Client: Which surface of the target, elongation factor 1-beta from a Candidatus Bathyarchaeota archaeon, does this nanobody cover? Here are the sequences.

Target: MPAMRRSNYLAMRKMPRLRPTLQMSKVRLHRTIEKIQLTKVLVSIKIFPSDTTTDMNVLKDKVRKTLEGKASIYKYEEEPVAFGLVALIAHVLVPEEVQGRMDEVEDLLKQTDGVSEVQVMVSRRIA

Starting nanobody: QVQLVETGGGLVQAGGSLRLSCAASGNNIHVETMGWYRQAPGKQRELVAAISFSGSTDYADSVQGRFTISRDNAKNAVYLQMNSLTPEDTAVYFCNALIYPFDEDITPEEYWGQGTQVTVSS

Folding the sequences together gives this model.
């Protein structure tokens, strides 16, 4: 009989479960979430550097600093666009419950040193 | 892996103050809601204070005006300034956070600290 590869199934474990006396998840979650109603938007933003000599790691660091405290960067992608120019795509989690936050994020990125243009590509609401 | 690290508990005299701190460890996460719950011996756990990523706050009636919750989004940290403490504030205080791990499907999960003891003596 061929041996099953049990190690593949044991490589992933669920989050640790708390005991009932120390586990406050069932009561606390409903009260906290109900009192603070939160909606998030995952947004993909294409950022065009000012020139082809832009170091992508430097640009990523500037973007991170620009958005600190305003939104959270999920990941980056790089997209060649033309003539040696590489655009930076930032995937960002933006709080929808803050009025104007998406506009603020877009404006801040447009004003970032080394950025020539910003395009919002895709957005979707998540809980 | 994400963990909540709590500090700042201890023994204090009535009328005194304490500051609790909690930080979420981990990279590539969004920490949405952070807060504090407490549990005294023989009592049900209760919400003390919570704060959203955007700064919206909620307080239990029993601590309103005496406790202040704040956060530092750059450090993924939450703080509870506890003033005018009374023996009724004696409890284990638990840090709590709703966190979106930036892995695959960005599904929020709730995390708890191990708890820190606060004891207010007369």
């Amino acid at each position: 009989m061929p041996a099953m590869r049990r190690s593949n199934y044991l490589a992933m474990r669920k989050m640790p479960r708390l005991r009932p006396t120390l586990q406050m998840s069932k009561v606390r979650l409903h009260r906290t979430i109900e009192k603070i109603q939160l909606t998030k938007v995952l947004v993909s933003i294409k950022i065009f550097p000012s020139d082809t000599t832009t170091d992508m790691n430097v640009l990523k660091d500037k973007v991170r600093k620009t958005l600190e405290g305003k939104a959270s960067i999920y990941k980056y992608e790089e997209e060649p666009v033309a003539f040696g120019l590489v655009a930076l795509i930032a995937h960002v989690l933006v709080p929808e419950e803050v009025q104007g936050r998406m506009d603020e994020v877009e404006d801040l990125l447009k004003q970032t040193d080394g950025v020539s243009e910003v395009q919002v590509m895709v957005s979707r609401r998540i809980a | 892996q994400v963990q909540l690290v709590e500090t700042g508990g201890g023994l204090v005299q009535a009328g005194g103050s304490l500051r609790l701190s909690c930080a979420a460890s981990g990279n590539n996460i969004h920490v949405e809601t952070m807060g504090w719950y407490r549990q005294a011996p023989g009592k049900q756990r209760e919400l003390v204070a919570a704060i959203s990523f955007s700064g919206s706050t909620d307080y239990a009636d029993s601590v309103q005006g005496r406790f202040t919750i704040s956060r530092d989004n750059a450090k993924n940290a939450v703080y509870l300034q506890m003033n005018s403490l009374t023996p009724e504030d004696t409890a284990v205080y638990f840090c709590n956070a709703l966190i979106y791990p930036f892995d695959e499907d960005i599904t929020p999960e709730e995390y708890w600290g191990q708890g820190t003891q606060v004891t207010v003596s007369s």

Consultant: It covers strands bearing the target's K40, S72, Y74, L93 and I126, while its framework meets the stretch from M24 to T32. Numbering is sequential along each chain, with no antibody scheme. All structures and binding outcomes here are predicted, not measured.

Client: Would F102I/Y111E help or hurt the interaction?

Consultant: Hurt, by prediction. The binder's F102, in CDR3, rests on the target's S72, I73, Y74 and L93, whereas its Y111 has no steady partner. The variant cannot be placed reliably. Losing the ring is a plausible cause, but this trial cannot separate the mutations.

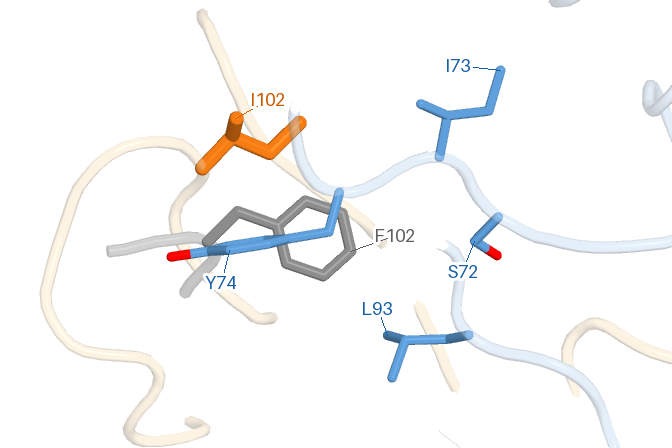
F102I beside the target's S72, I73, Y74 and L93, with the old side chain gray, the new one orange and target residues blue. In every panel, a dashed line is a polar contact in that particular model; the text follows the consensus of the predictions, so the two can differ.

Client: Is F102L alone an upgrade over the current lead?

Consultant: No, it's a predicted downgrade. This single mutation leaves the binding arrangement uncertain. Leucine is still hydrophobic, so I infer that the patch around the target's Y74 and L93 suits a broad, flat ring.

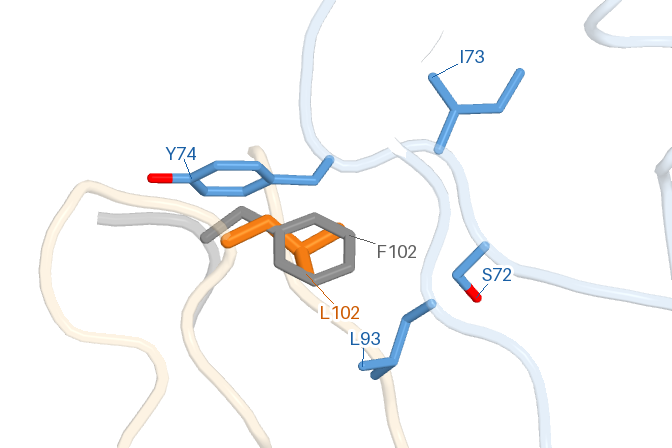
F102L with the target's S72, I73, Y74 and L93.

Client: Your verdict on F53L/P108M: tighter, looser or the same?

Consultant: Looser, as modelled. The binder's F53, in CDR2, lies against the target's G69, K70 and A71, and its P108, in CDR3, only grazes the target's A127. No dependable complex emerges. Leucine may cover that stretch poorly, though P108M also frees the loop's backbone.

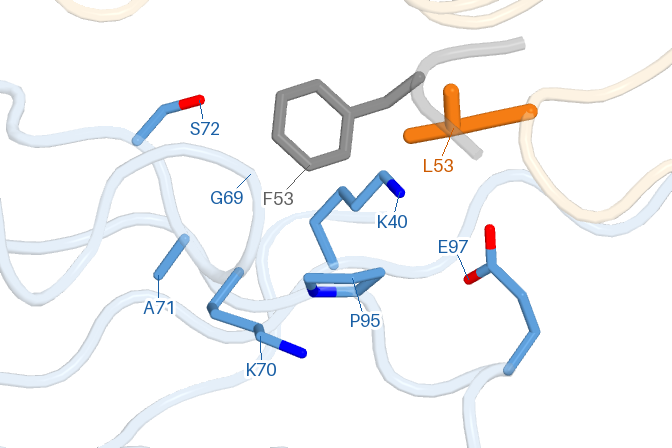
F53L near the target's G69, K70, A71 and P95.

Client: Would Y100F/F102L bind any differently?

Consultant: Yes, more weakly, the prediction says. The binder's Y100, in CDR3, contacts the target's K40, I126 and A127, hydrogen bonding to the A127 backbone. Phenylalanine lacks its hydroxyl, and the variant's placement is unresolved. F102L does that alone, so the hydroxyl's worth remains unknown.

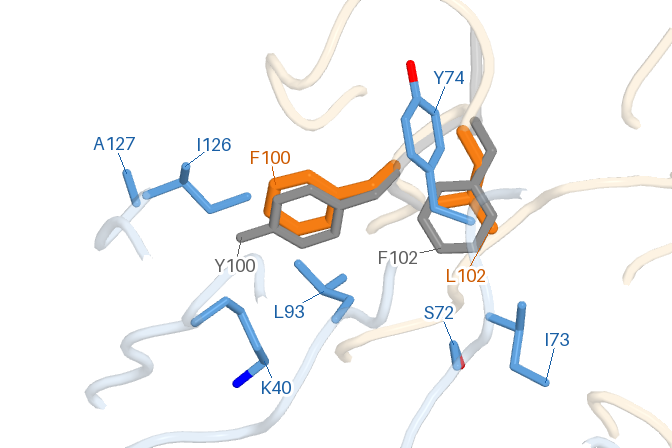
Y100F/F102L with the target's K40, Y74, L93, I126 and A127.

Client: Does H30Y/S56N bind less or more avidly?

Consultant: Less avidly, by computation. The binder's H30, in CDR1, hydrogen bonds to the target's S72 and touches L93, while its S56, in CDR2, just brushes the target's I36. The variant has no trustworthy fit. Tyrosine may be too long to keep that bond, but S56N could contribute.

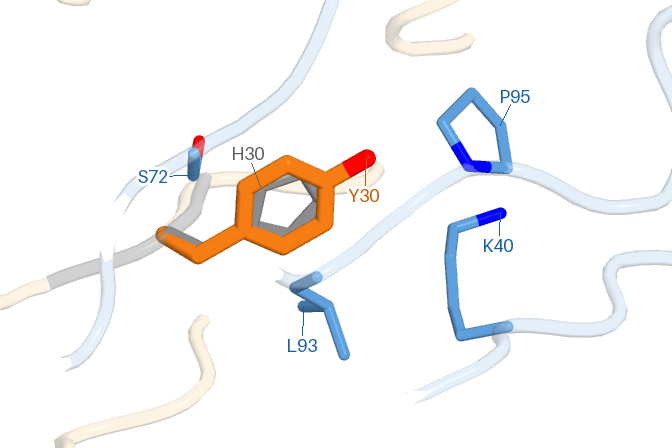
H30Y near the target's K40, S72, L93 and P95.

Client: Up, down or flat for F53M/Y100I?

Consultant: Predicted binding goes down. The binder gives up the ring against the target's G69 to A71 and the ring against K40, I126 and A127, and where it sits becomes unclear. Aliphatic side chains may not replace those flat surfaces, though either loss could be responsible.

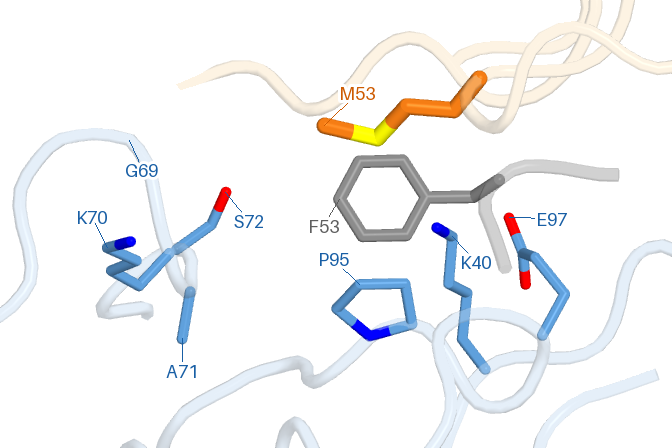
F53M near the target's G69, K70, A71 and S72.

Client: Would F102L/I106V help or hurt?

Consultant: It's expected to hurt. The binder's I106, in CDR3, touches the target's Y74, and valine trims it beside the ring lost at 102. Again no convincing complex forms, which F102L alone could explain. The starting design remains the current lead.

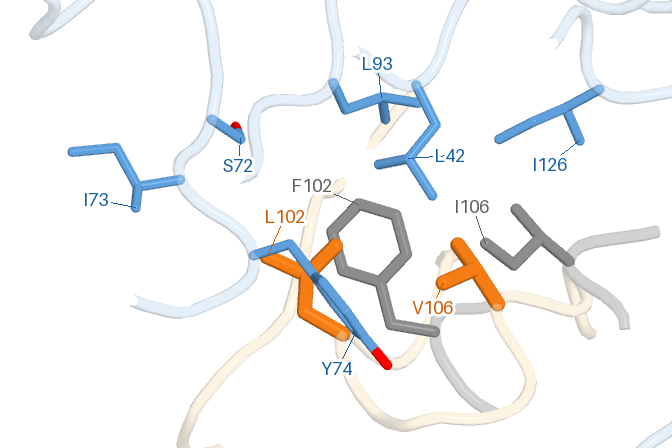
F102L/I106V with the target's L42, Y74, L93 and I126.

Client: Is I106F an upgrade?

Consultant: Yes, a predicted upgrade. Where isoleucine meets only the target's Y74, phenylalanine also reaches L42 and I126, probably filling this hydrophobic patch better. The binder shifts, losing the contact of its Y37 with the target's R28 and the salt bridge from its D58 to the target's K35. Its D72 also nears the target's like-charged E68. Despite those costs, I106F is carried forward.

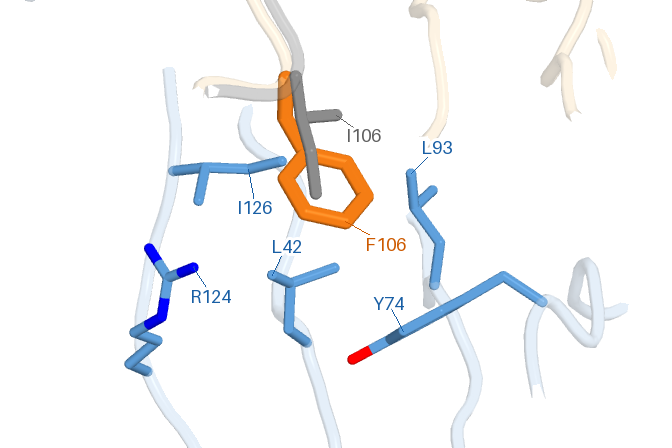
I106F among the target's L42, Y74, L93 and I126.

Client: And E32D/P108R: tighter, looser or the same?

Consultant: Tighter, in the model. In CDR1, the shorter D32 keeps the salt bridge to the target's K40 and adds a hydrogen bond to Q37, though it stays near the negative E97. The binder's P108 has no stable contact, but arginine pairs with the target's E34, lies along Q37 and hydrogen bonds to the A127 backbone. The binder resettles, bringing its T33, L47 and F53 against the target's I36, T32 and P95, respectively. Both mutations join the current lead and share the credit.

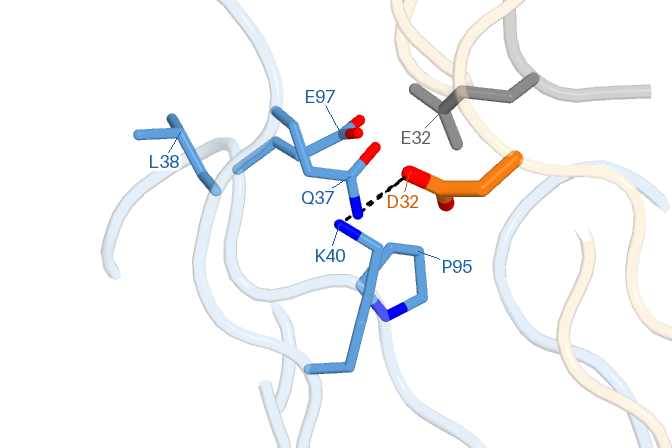
E32D near the target's Q37, K40 and E97.

Client: Would D32E/S54N bind any differently?

Consultant: Yes, more weakly, by prediction. Glutamate keeps the bridge to the target's K40 but loses the bond to Q37. In CDR2, S54 hydrogen bonds to the target's E97, whereas asparagine turns to the target's V98 and R101. The new contacts with the target's I36, T32 and P95 also vanish. Shorter side chains may fit these polar partners better, but neither mutation is isolated.

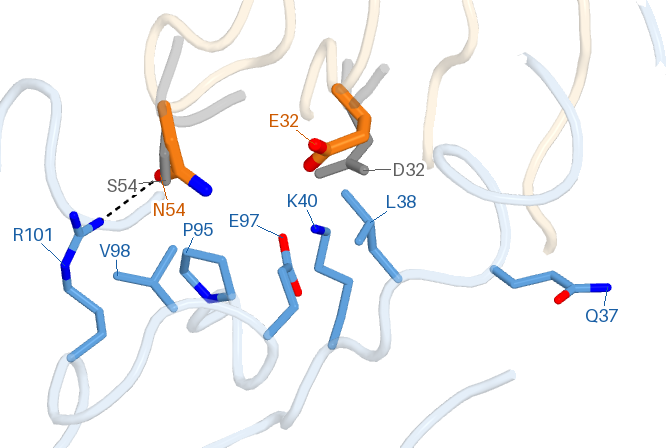
D32E/S54N with the target's Q37, K40, E97, V98 and R101.

Client: Does F53W/D105E bind less or more avidly?

Consultant: More avidly, as computed. Tryptophan keeps the target's K70 and P95 and adds A71 and S72, giving up G69 and a backbone hydrogen bond to E97. As the binder moves, its D61 loses a salt bridge to the target's R28. Residue 105, in CDR3, makes no lasting contact in either form, so the larger ring is the likelier cause, though that is unproven. Both are kept.

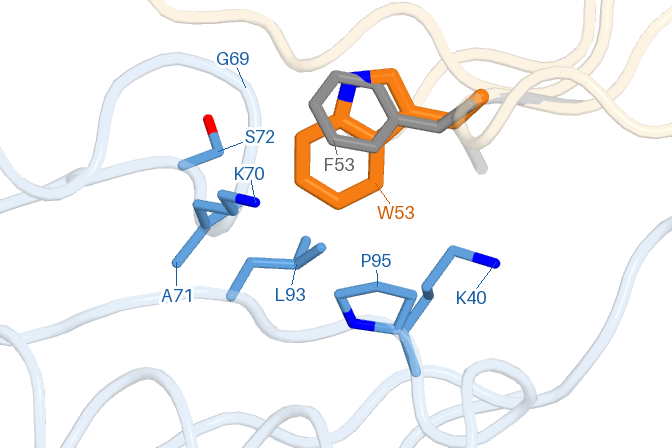
F53W against the target's K70, A71, S72 and P95.

Client: Up, down or flat for T107D?

Consultant: Down, according to the prediction. Neither side chain at this CDR3 position steadily touches the target, so contacts don't explain it. The binder does shift, perhaps because another negative charge disturbs an already acidic loop.

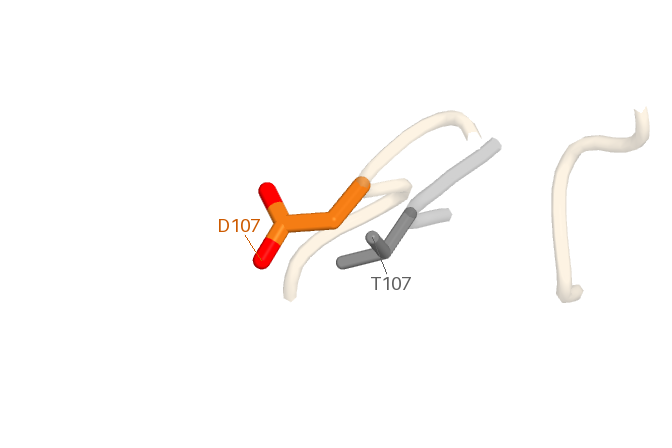
T107D, with no target residue close enough to draw.

Client: Would L98V help or hurt?

Consultant: Hurt, and by a large predicted margin. The binder's L98, in CDR3, touches the target's I33, E34 and Q37, while valine retains only Q37. The binder's L47 and Y59 also let go of the target's R31. With the rest of the current lead unchanged, the shorter side chain seems unable to stay against the helix at I33.

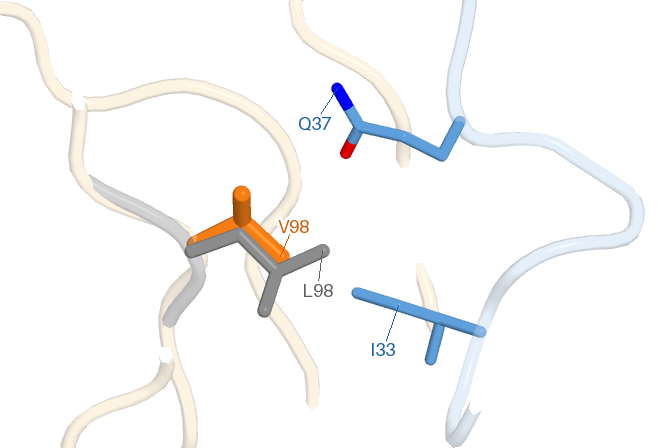
L98V beside the target's I33 and Q37.

Client: Is L98V/F106L an upgrade over the current lead?

Consultant: Yes, it's an upgrade in the predictions. Here V98 touches the target's I33 as well as Q37, and L106 keeps L42, Y74 and I126. The binder's D103 gains a backbone hydrogen bond to the target's Y74, and its D32 and S54 close in on the target's K40 and E97, although its Y100 leaves the target's L93.

Only F106L distinguishes this from the previous trial, so it rescues the valine variant. Perhaps the smaller leucine lets CDR3 settle where valine can reach the helix. F106L is untested with L98, and both mutations are carried forward.

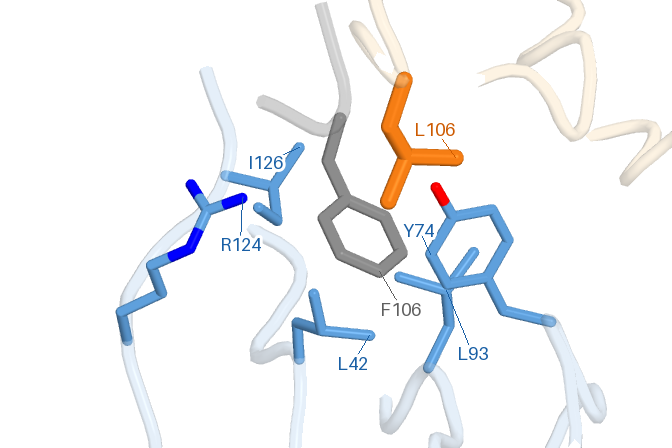
F106L among the target's L42, Y74 and I126.

Client: Your verdict on D32H/L106M?

Consultant: Far looser, as modelled. Histidine removes the binder's negative charge facing the target's K40 and Q37, and methionine puts a more flexible chain against L42, Y74 and I126. No credible placement remains. I suspect the lost salt bridge, but either mutation could matter.

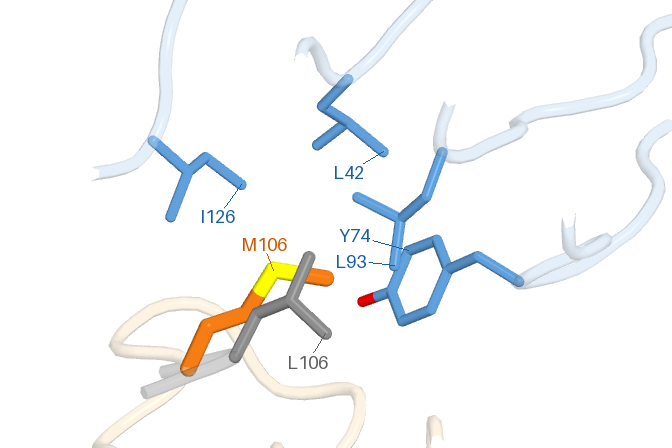
L106M near the target's L42, Y74, L93 and I126.

Client: Which design comes out best overall?

Consultant: The one carrying E32D/F53W/L98V/D105E/I106L/P108R relative to the start. Its predicted binding is far better, and its interface is modelled with confidence.

Its sequence is: QVQLVETGGGLVQAGGSLRLSCAASGNNIHVDTMGWYRQAPGKQRELVAAISWSGSTDYADSVQGRFTISRDNAKNAVYLQMNSLTPEDTAVYFCNAVIYPFDEELTREEYWGQGTQVTVSS

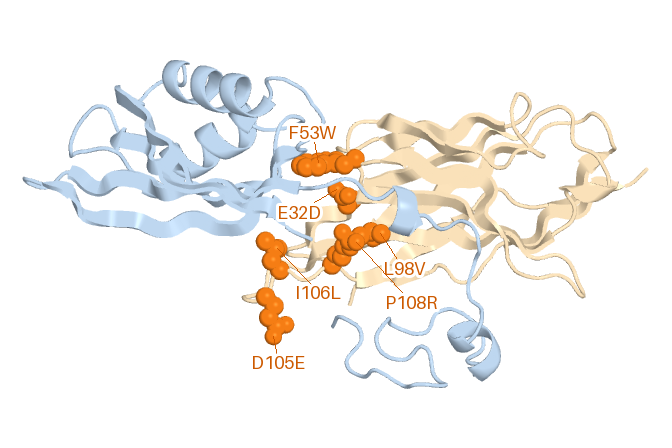
The whole final complex, with the target pale blue, the binder pale orange and side chains that differ from the start as orange spheres.

Client: So what does this target want from a binder?

Consultant: The predictions favor aromatic cover over its strands: the binder's F102 on the target's I73 and Y74, W53 across A71, S72 and L93 to P95, and Y100 on K40 and I126. Binder position 106 suits a hydrophobic side chain that spans the target's L42, Y74 and I126. It is best chosen together with 98, which faces the target's I33 and Q37, and the favored pair is V98 with L106.

Around that core, they favor matched polar partners: the binder's D32 with the target's K40 and Q37, R108 with E34 and A127, H30 with S72, and S54 with E97.

They disfavor leucine at binder position 102, aspartate at 107, and valine at 98 while 106 is phenylalanine. Replacing the ring at 53 or 100 with an aliphatic chain, or removing the acid at 32, also looks unfavorable, though that evidence comes only from paired mutations.